# Nanobody design review: a BrnT family toxin

The target is a BrnT family toxin from Nostocales.

Target sequence: MLESVNGFDWDKGNSAKCWNRVSKEEIEYLFQQSGVLIAPDIKHSQDEDRYLAIGISSQQKYIFVAFTLRNKQDEILIRPISARYMRDTEVQKYGQNFPKT

Starting nanobody, numbered sequentially like the target: QVQLVESGGGLVQPGGSLRLSCVASGFTFNVLFTNWFRQAPGKEREFVAGVDYVRNKTYYADSVKGRFTVSRDDAKNTVYLQMNSLKPEDTGVYYCKRFEIGGGSSLWGQGTQVTVSS

This is the structural model for those sequences.
């Protein structure tokens, strides 16, 4: 097996917020794409280091996910904090700066 | 899977210096960080220092601040730990751990022994 898959930290605190806007499957798919853009989330890094993941979903829509990391039982898990599809105006303004996945 | 090899350990007197290397090979994805850990006999593995590639930020345990420096050579997929002013309490096996989006965490390697003794 040449592929590796990150694990995810989902609980009541983050799942409802994220899954109401972007399904669990589309969020997890984003993190498997070679073209995902990872950037620091400077605006929201007050209590913990946060990151932004930006890329194209399996439905060819741009997704924006804020996330942090959790260490559980010697594994490092991705913990999504918020997720949304980008609006058409955002895609028109920023879409040309993202690699295709 | 990413394989990491630690090297550069040895026996050194207090006040001495060593430079450790952590070389990554295999699949690479979007790397987020590489951290150094150490483990003394009978104790749990503890964080020493690390680098966050996305934030371009290094961090250090309080016990090593001012004495240890992390650096990287991305062309060689290598992270270094420069250890100065070594103390007996720095003795242990040093390991590195790498985390990648898409790739997950690296496996623990064999580590490299550092012994600080007069």
């Amino acid at each position: 097996m040449l592929e590796s898959v990150n694990g995810f930290d989902w609980d009541k605190g983050n799942s409802a917020k994220c899954w109401n806007r972007v399904s669990k499957e589309e969020i997890e798919y984003l993190f498997q794409q070679s073209g995902v853009l990872i950037a620091p989330d400077i605006k929201h890094s007050q209590d913990e280091d946060r990151y932004l993941a930006i890329g194209i979903s399996s439905q060819q829509k741009y997704i924006f996910v804020a996330f942090t990391l959790r260490n559980k039982q010697d594994e490092i898990l991705i913990r999504p904090i918020s997720a949304r599809y980008m609006r058409d105006t955002e895609v028109q303004k920023y879409g040309q700066n993202f690699p295709k996945t | 899977q990413v394989q990491l090899v630690e090297s550069g350990g040895g026996l050194v007197q207090p006040g001495g210096s060593l430079r450790l290397s952590c070389v990554a090979s295999g699949f690479t994805f979007n790397v987020l960080f590489t951290n150094w850990f150490r483990q003394a006999p009978g104790k749990e593995r503890e964080f020493v220092a690390g680098v966050d590639y996305v934030r371009n930020k290094t961090y250090y345990a309080d016990s090593v601040k001012g004495r240890f420096t992390v650096s990287r050579d991305d062309a060689k997929n290598t992270v270094y730990l420069q250890m100065n002013s070594l103390k007996p309490e720095d003795t242990g096996v040093y390991y590195c751990k790498r985390f990648e989006i898409g790739g997950g965490s690296s496996l623990w390697g064999q580590g490299t022994q550092v012994t600080v003794s007069s």

All structures and binding effects here are computed rather than measured, and may be mistaken.

## Step 1: N30R

Binder N30, in CDR1, hydrogen-bonds to the backbone of target V36 and rests against I38. The model suggests that N30R leaves affinity lower than before. No reliable pose emerges, perhaps because arginine is too long to reproduce that close backbone bond.

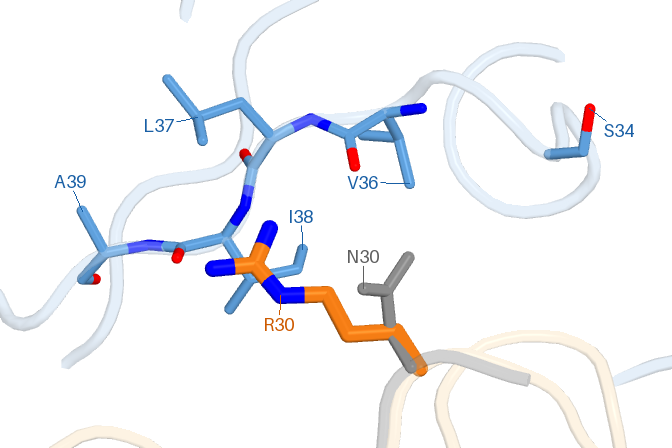
N30R near target V36 and I38, with the old side chain gray, the new one orange and target residues blue. In every panel, a dashed line is a polar contact in that particular model; some don't hold up in repeat predictions, and the text doesn't count them.

## Step 2: F27V

Consider F27V, at a CDR1 residue with no lasting target contact. Relative to the baseline, still the starting design, predicted affinity is lowered. The complex becomes uncertain. Contacts do not explain this, though the ring may support the loop from within.

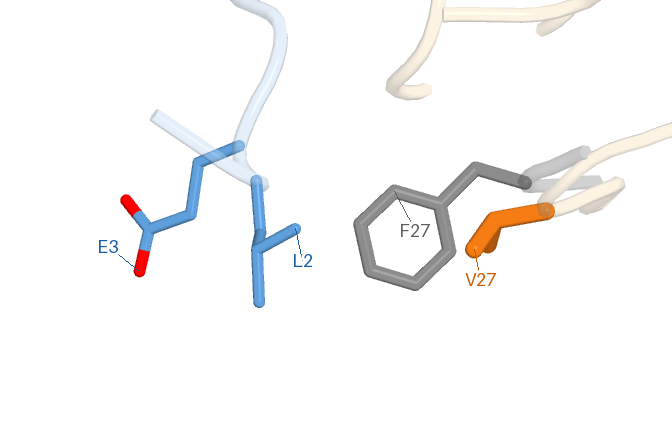
F27V near target L2 and E3.

## Step 3: R55A

In CDR2, R55 forms a salt bridge with target D49, hydrogen-bonds to S45 and the R50 backbone, and lies against P40 and Y51. Flagging R55A: probably looser than the baseline in the model. The binder cannot be placed with confidence, plausibly because alanine offers neither the charge nor the reach for this network.

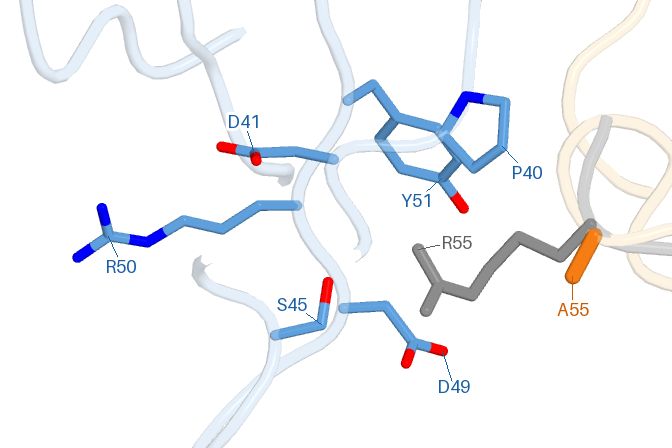
R55A with target P40, S45, D49, R50 and Y51.

## Step 4: E100D

E100, in CDR3, hydrogen-bonds to target N6 through its own backbone. Under E100D, predicted affinity goes down. The pose is unresolved. Aspartate retains both charge and backbone, so the contacts give no clear reason.

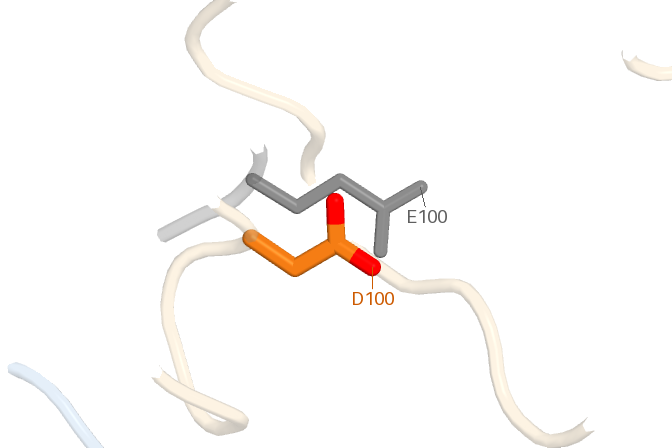
E100D, with no target residue close enough to draw.

## Step 5: D52N

D52, in CDR2, touches and hydrogen-bonds to target Y51 while sitting near the like-charged D49. The model suggests that D52N leaves affinity below the baseline. No dependable complex results, although the repulsion is removed. The carboxylate may be the better acceptor for Y51, or may help position binder R55.

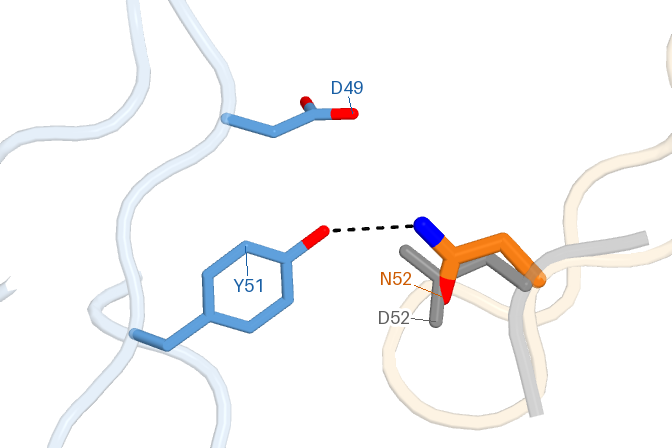
D52N with target D49 and Y51.

## Step 6: G104Y

Consider G104Y, where a CDR3 glycine only grazes target N6. Predicted affinity is lowered. The binder's placement is uncertain, and a large aromatic ring may crowd this stretch of loop.

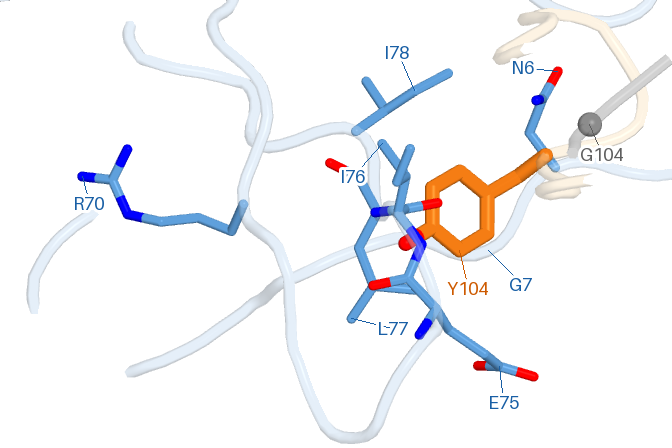
G104Y near target N6, G7, I76 and I78.

## Step 7: L32I

L32, in CDR1, nestles against target Y51, F67 and L69. Flagging L32I: probably tighter than the baseline, by prediction. I32 retains only the Y51 contact, and binder R55 leaves target P40. The contacts therefore do not explain the gain, though a beta-branched side chain might steady the loop. L32I joins the baseline.

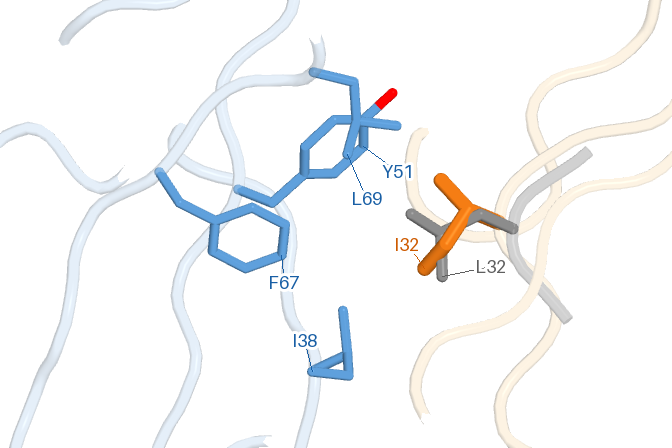
L32I with target I38, Y51, F67 and L69.

## Step 8: G103D

G103, in CDR3, brushes target V5 and N6. Under G103D, computed affinity goes down sharply. No convincing pose remains. The loop may need glycine's backbone freedom here, or lack room for a charged side chain.

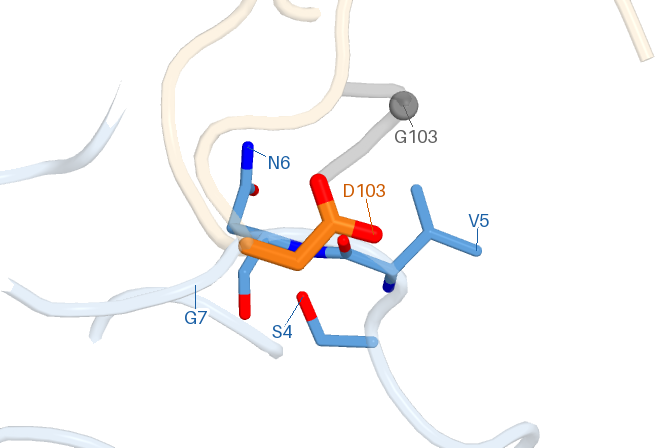
G103D beside target S4, V5, N6 and G7.

## Step 9: S105F

S105, also in CDR3, makes only glancing contact with target I76. The model suggests that S105F leaves affinity lower than before. It yields no trustworthy arrangement, possibly because the ring cannot fit without moving the loop.

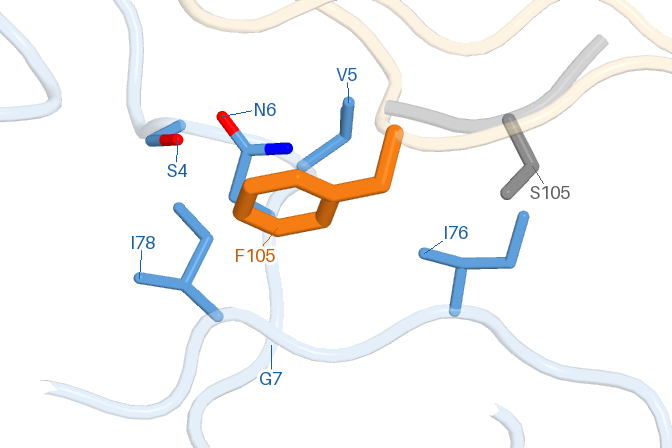
S105F near target N6, G7, I76 and I78.

## Step 10: N30S

Consider N30S, replacing the asparagine that bonds to the target's V36 backbone and touches I38. Predicted affinity is greatly lowered. The binding mode is unclear. With both a longer and a shorter polar residue faring worse, asparagine's particular reach and geometry seem to matter.

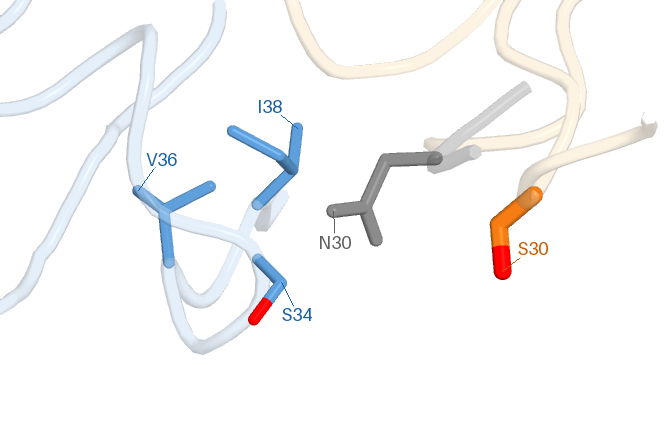
N30S with target S34, V36 and I38.

## Step 11: F99K

F99, in CDR3, covers target L69 and I76. Flagging F99K: probably far looser than the baseline in the model. The binder finds no well-defined position. Lysine likely sacrifices aromatic packing while bringing a charge onto a nonpolar patch.

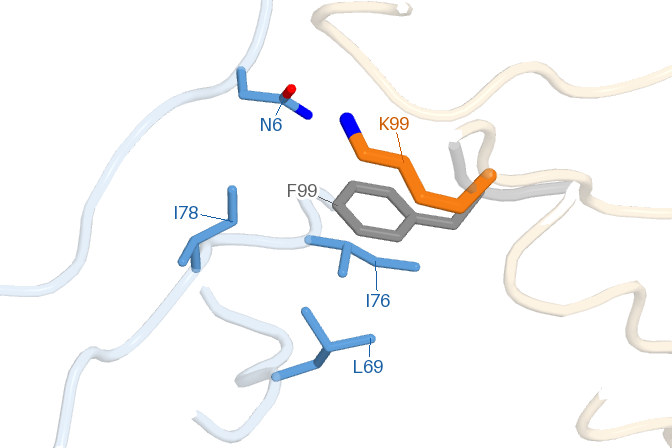
F99K with target L69, I76 and I78.

## Step 12: G104P

G104 now lightly touches target V5 and N6. Under G104P, predicted affinity goes up. P104 makes no persistent contact itself, but binder K97 gains a salt bridge to target D74, the G103 backbone bonds to N6, and S105 pairs backbone to backbone with I76. Proline probably sets the loop in a useful shape, which tyrosine's bulk would not do. The baseline becomes L32I+G104P.

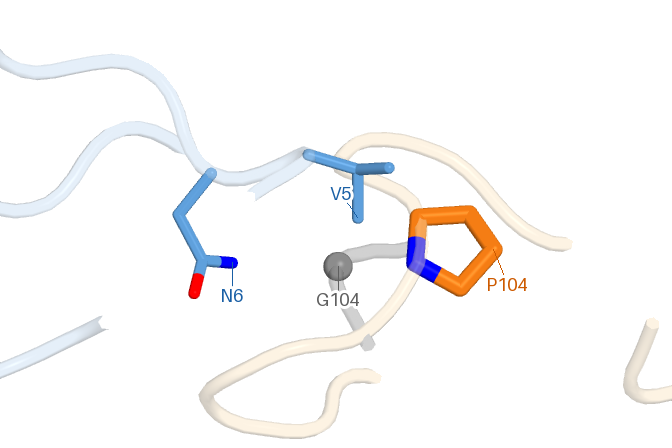
G104P beside target V5 and N6.

## Step 13: S106D

S106, in CDR3, hydrogen-bonds to the backbone of target D74. The model suggests that S106D leaves affinity much lower than before. No pose is well supported. Aspartate lacks serine's hydroxyl donor and would probably be repelled by the acidic D74 and E75.

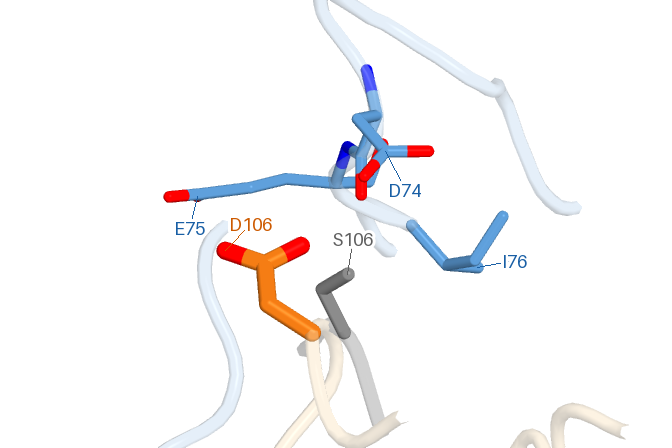
S106D with target D74, E75 and I76.

## Step 14: K97M

Consider K97M, at the base of CDR3, where lysine forms a salt bridge with target D74 and leans on I76. Predicted affinity is lowered by a wide margin. The docking is uncertain. Methionine could offer similar packing, which points to the lost charged amine as the cause.

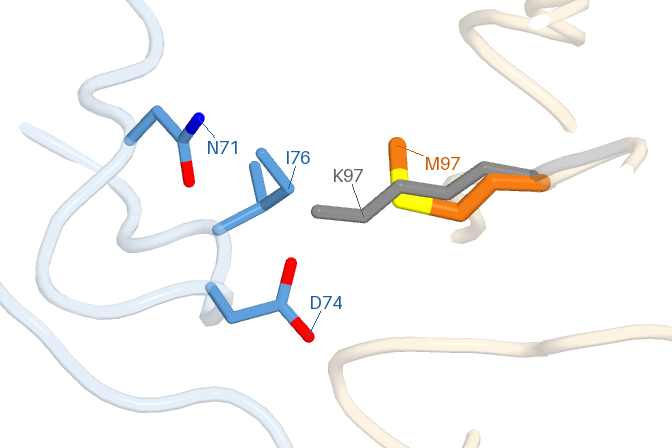
K97M with target N71, D74 and I76.

## Step 15: S105F

With P104 in place, S105 shares a backbone hydrogen bond with target I76. Flagging S105F in this setting: probably looser than the baseline, as modelled. F105 packs against target F8 and I78. Binder I32 reaches target I38, binder K57 forms a salt bridge with D49, and the G102 backbone bonds to that of F31.

However, the I76 bond and the K97 salt bridge disappear, as do the bonds from binder E100 and G102 to target N6. The ring seems to displace CDR3, costing more than the new contacts repay.

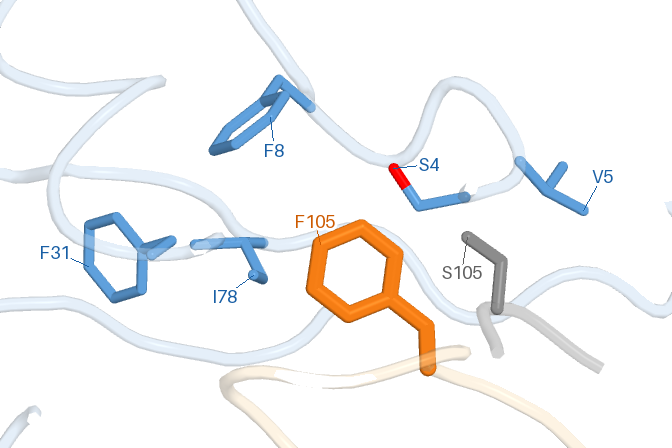
S105F with target F8, F31 and I78.

## Step 16: G102P

G102, in CDR3, hydrogen-bonds through its backbone to target N6. Under G102P, predicted affinity goes up substantially. P102 settles against target Q32, Q33 and S34, binder G103 pairs with the N6 backbone, and binder I32 picks up target I38. The ring likely adds packing and stiffens the loop, while its neighbor maintains the hold on N6. G102P is carried forward.

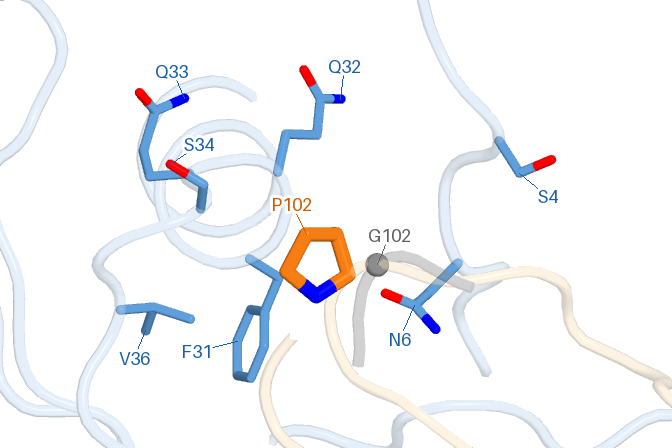
G102P with target N6, Q32, Q33 and S34.

## Step 17: I32P

I32 now sits against target I38 and Y51. The model suggests that I32P leaves affinity far below the baseline. No credible pose is found. Unlike leucine or isoleucine, proline has little reach and no backbone NH, so it may both lose packing and distort CDR1.

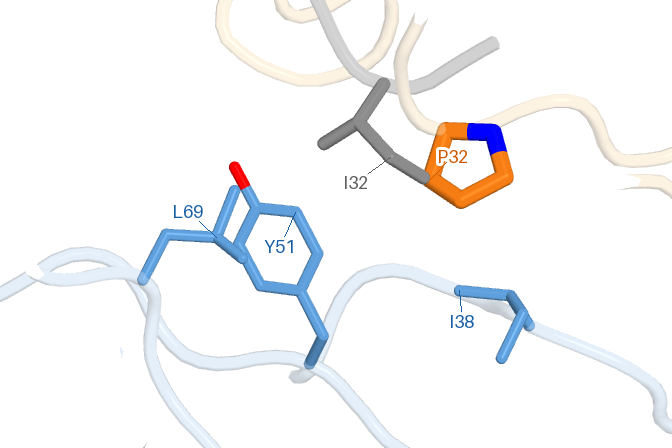
I32P with target I38, Y51 and L69.

## The resulting design

The best design is L32I+G102P+G104P. It is predicted to bind far more tightly than the start, with moderate confidence in the modelled interface.

Final sequence: QVQLVESGGGLVQPGGSLRLSCVASGFTFNVIFTNWFRQAPGKEREFVAGVDYVRNKTYYADSVKGRFTVSRDDAKNTVYLQMNSLKPEDTGVYYCKRFEIPGPSSLWGQGTQVTVSS

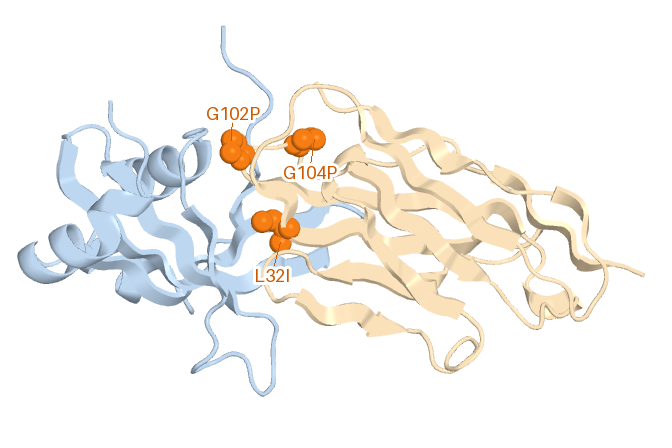
The final complex, with the target pale blue, the binder pale orange and the substituted side chains as orange spheres.

## What this target wants from a binder

The predictions favor nonpolar side chains over the target's hydrophobic surface. Binder I32 meets I38 and Y51, F33 and F99 cover L69 and I76, and I101 contacts F31, I38, F67 and I78. Binder V54 adds packing on I38 through P40 and on Y51. Of these binder positions, only 32 and 99 were varied.

Around that surface, the model prefers specific polar partners: binder N30 for the V36 backbone, D52 for Y51, and R55 for D49. Binder K97 and S106 both bond to the D74 backbone in the final complex.

In CDR3, the predictions favor prolines at 102 and 104 flanking G103, with a small serine at 105, an arrangement that makes backbone bonds to target N6 and I76. They disfavor aromatic bulk at 104 or 105, aspartate at 103 or 106, lysine at 99, proline at 32, and removing the charge at 52, 55 or 97. Binder F27 and E100 also appear worth keeping, although their side chains have no evident role in contacting the target.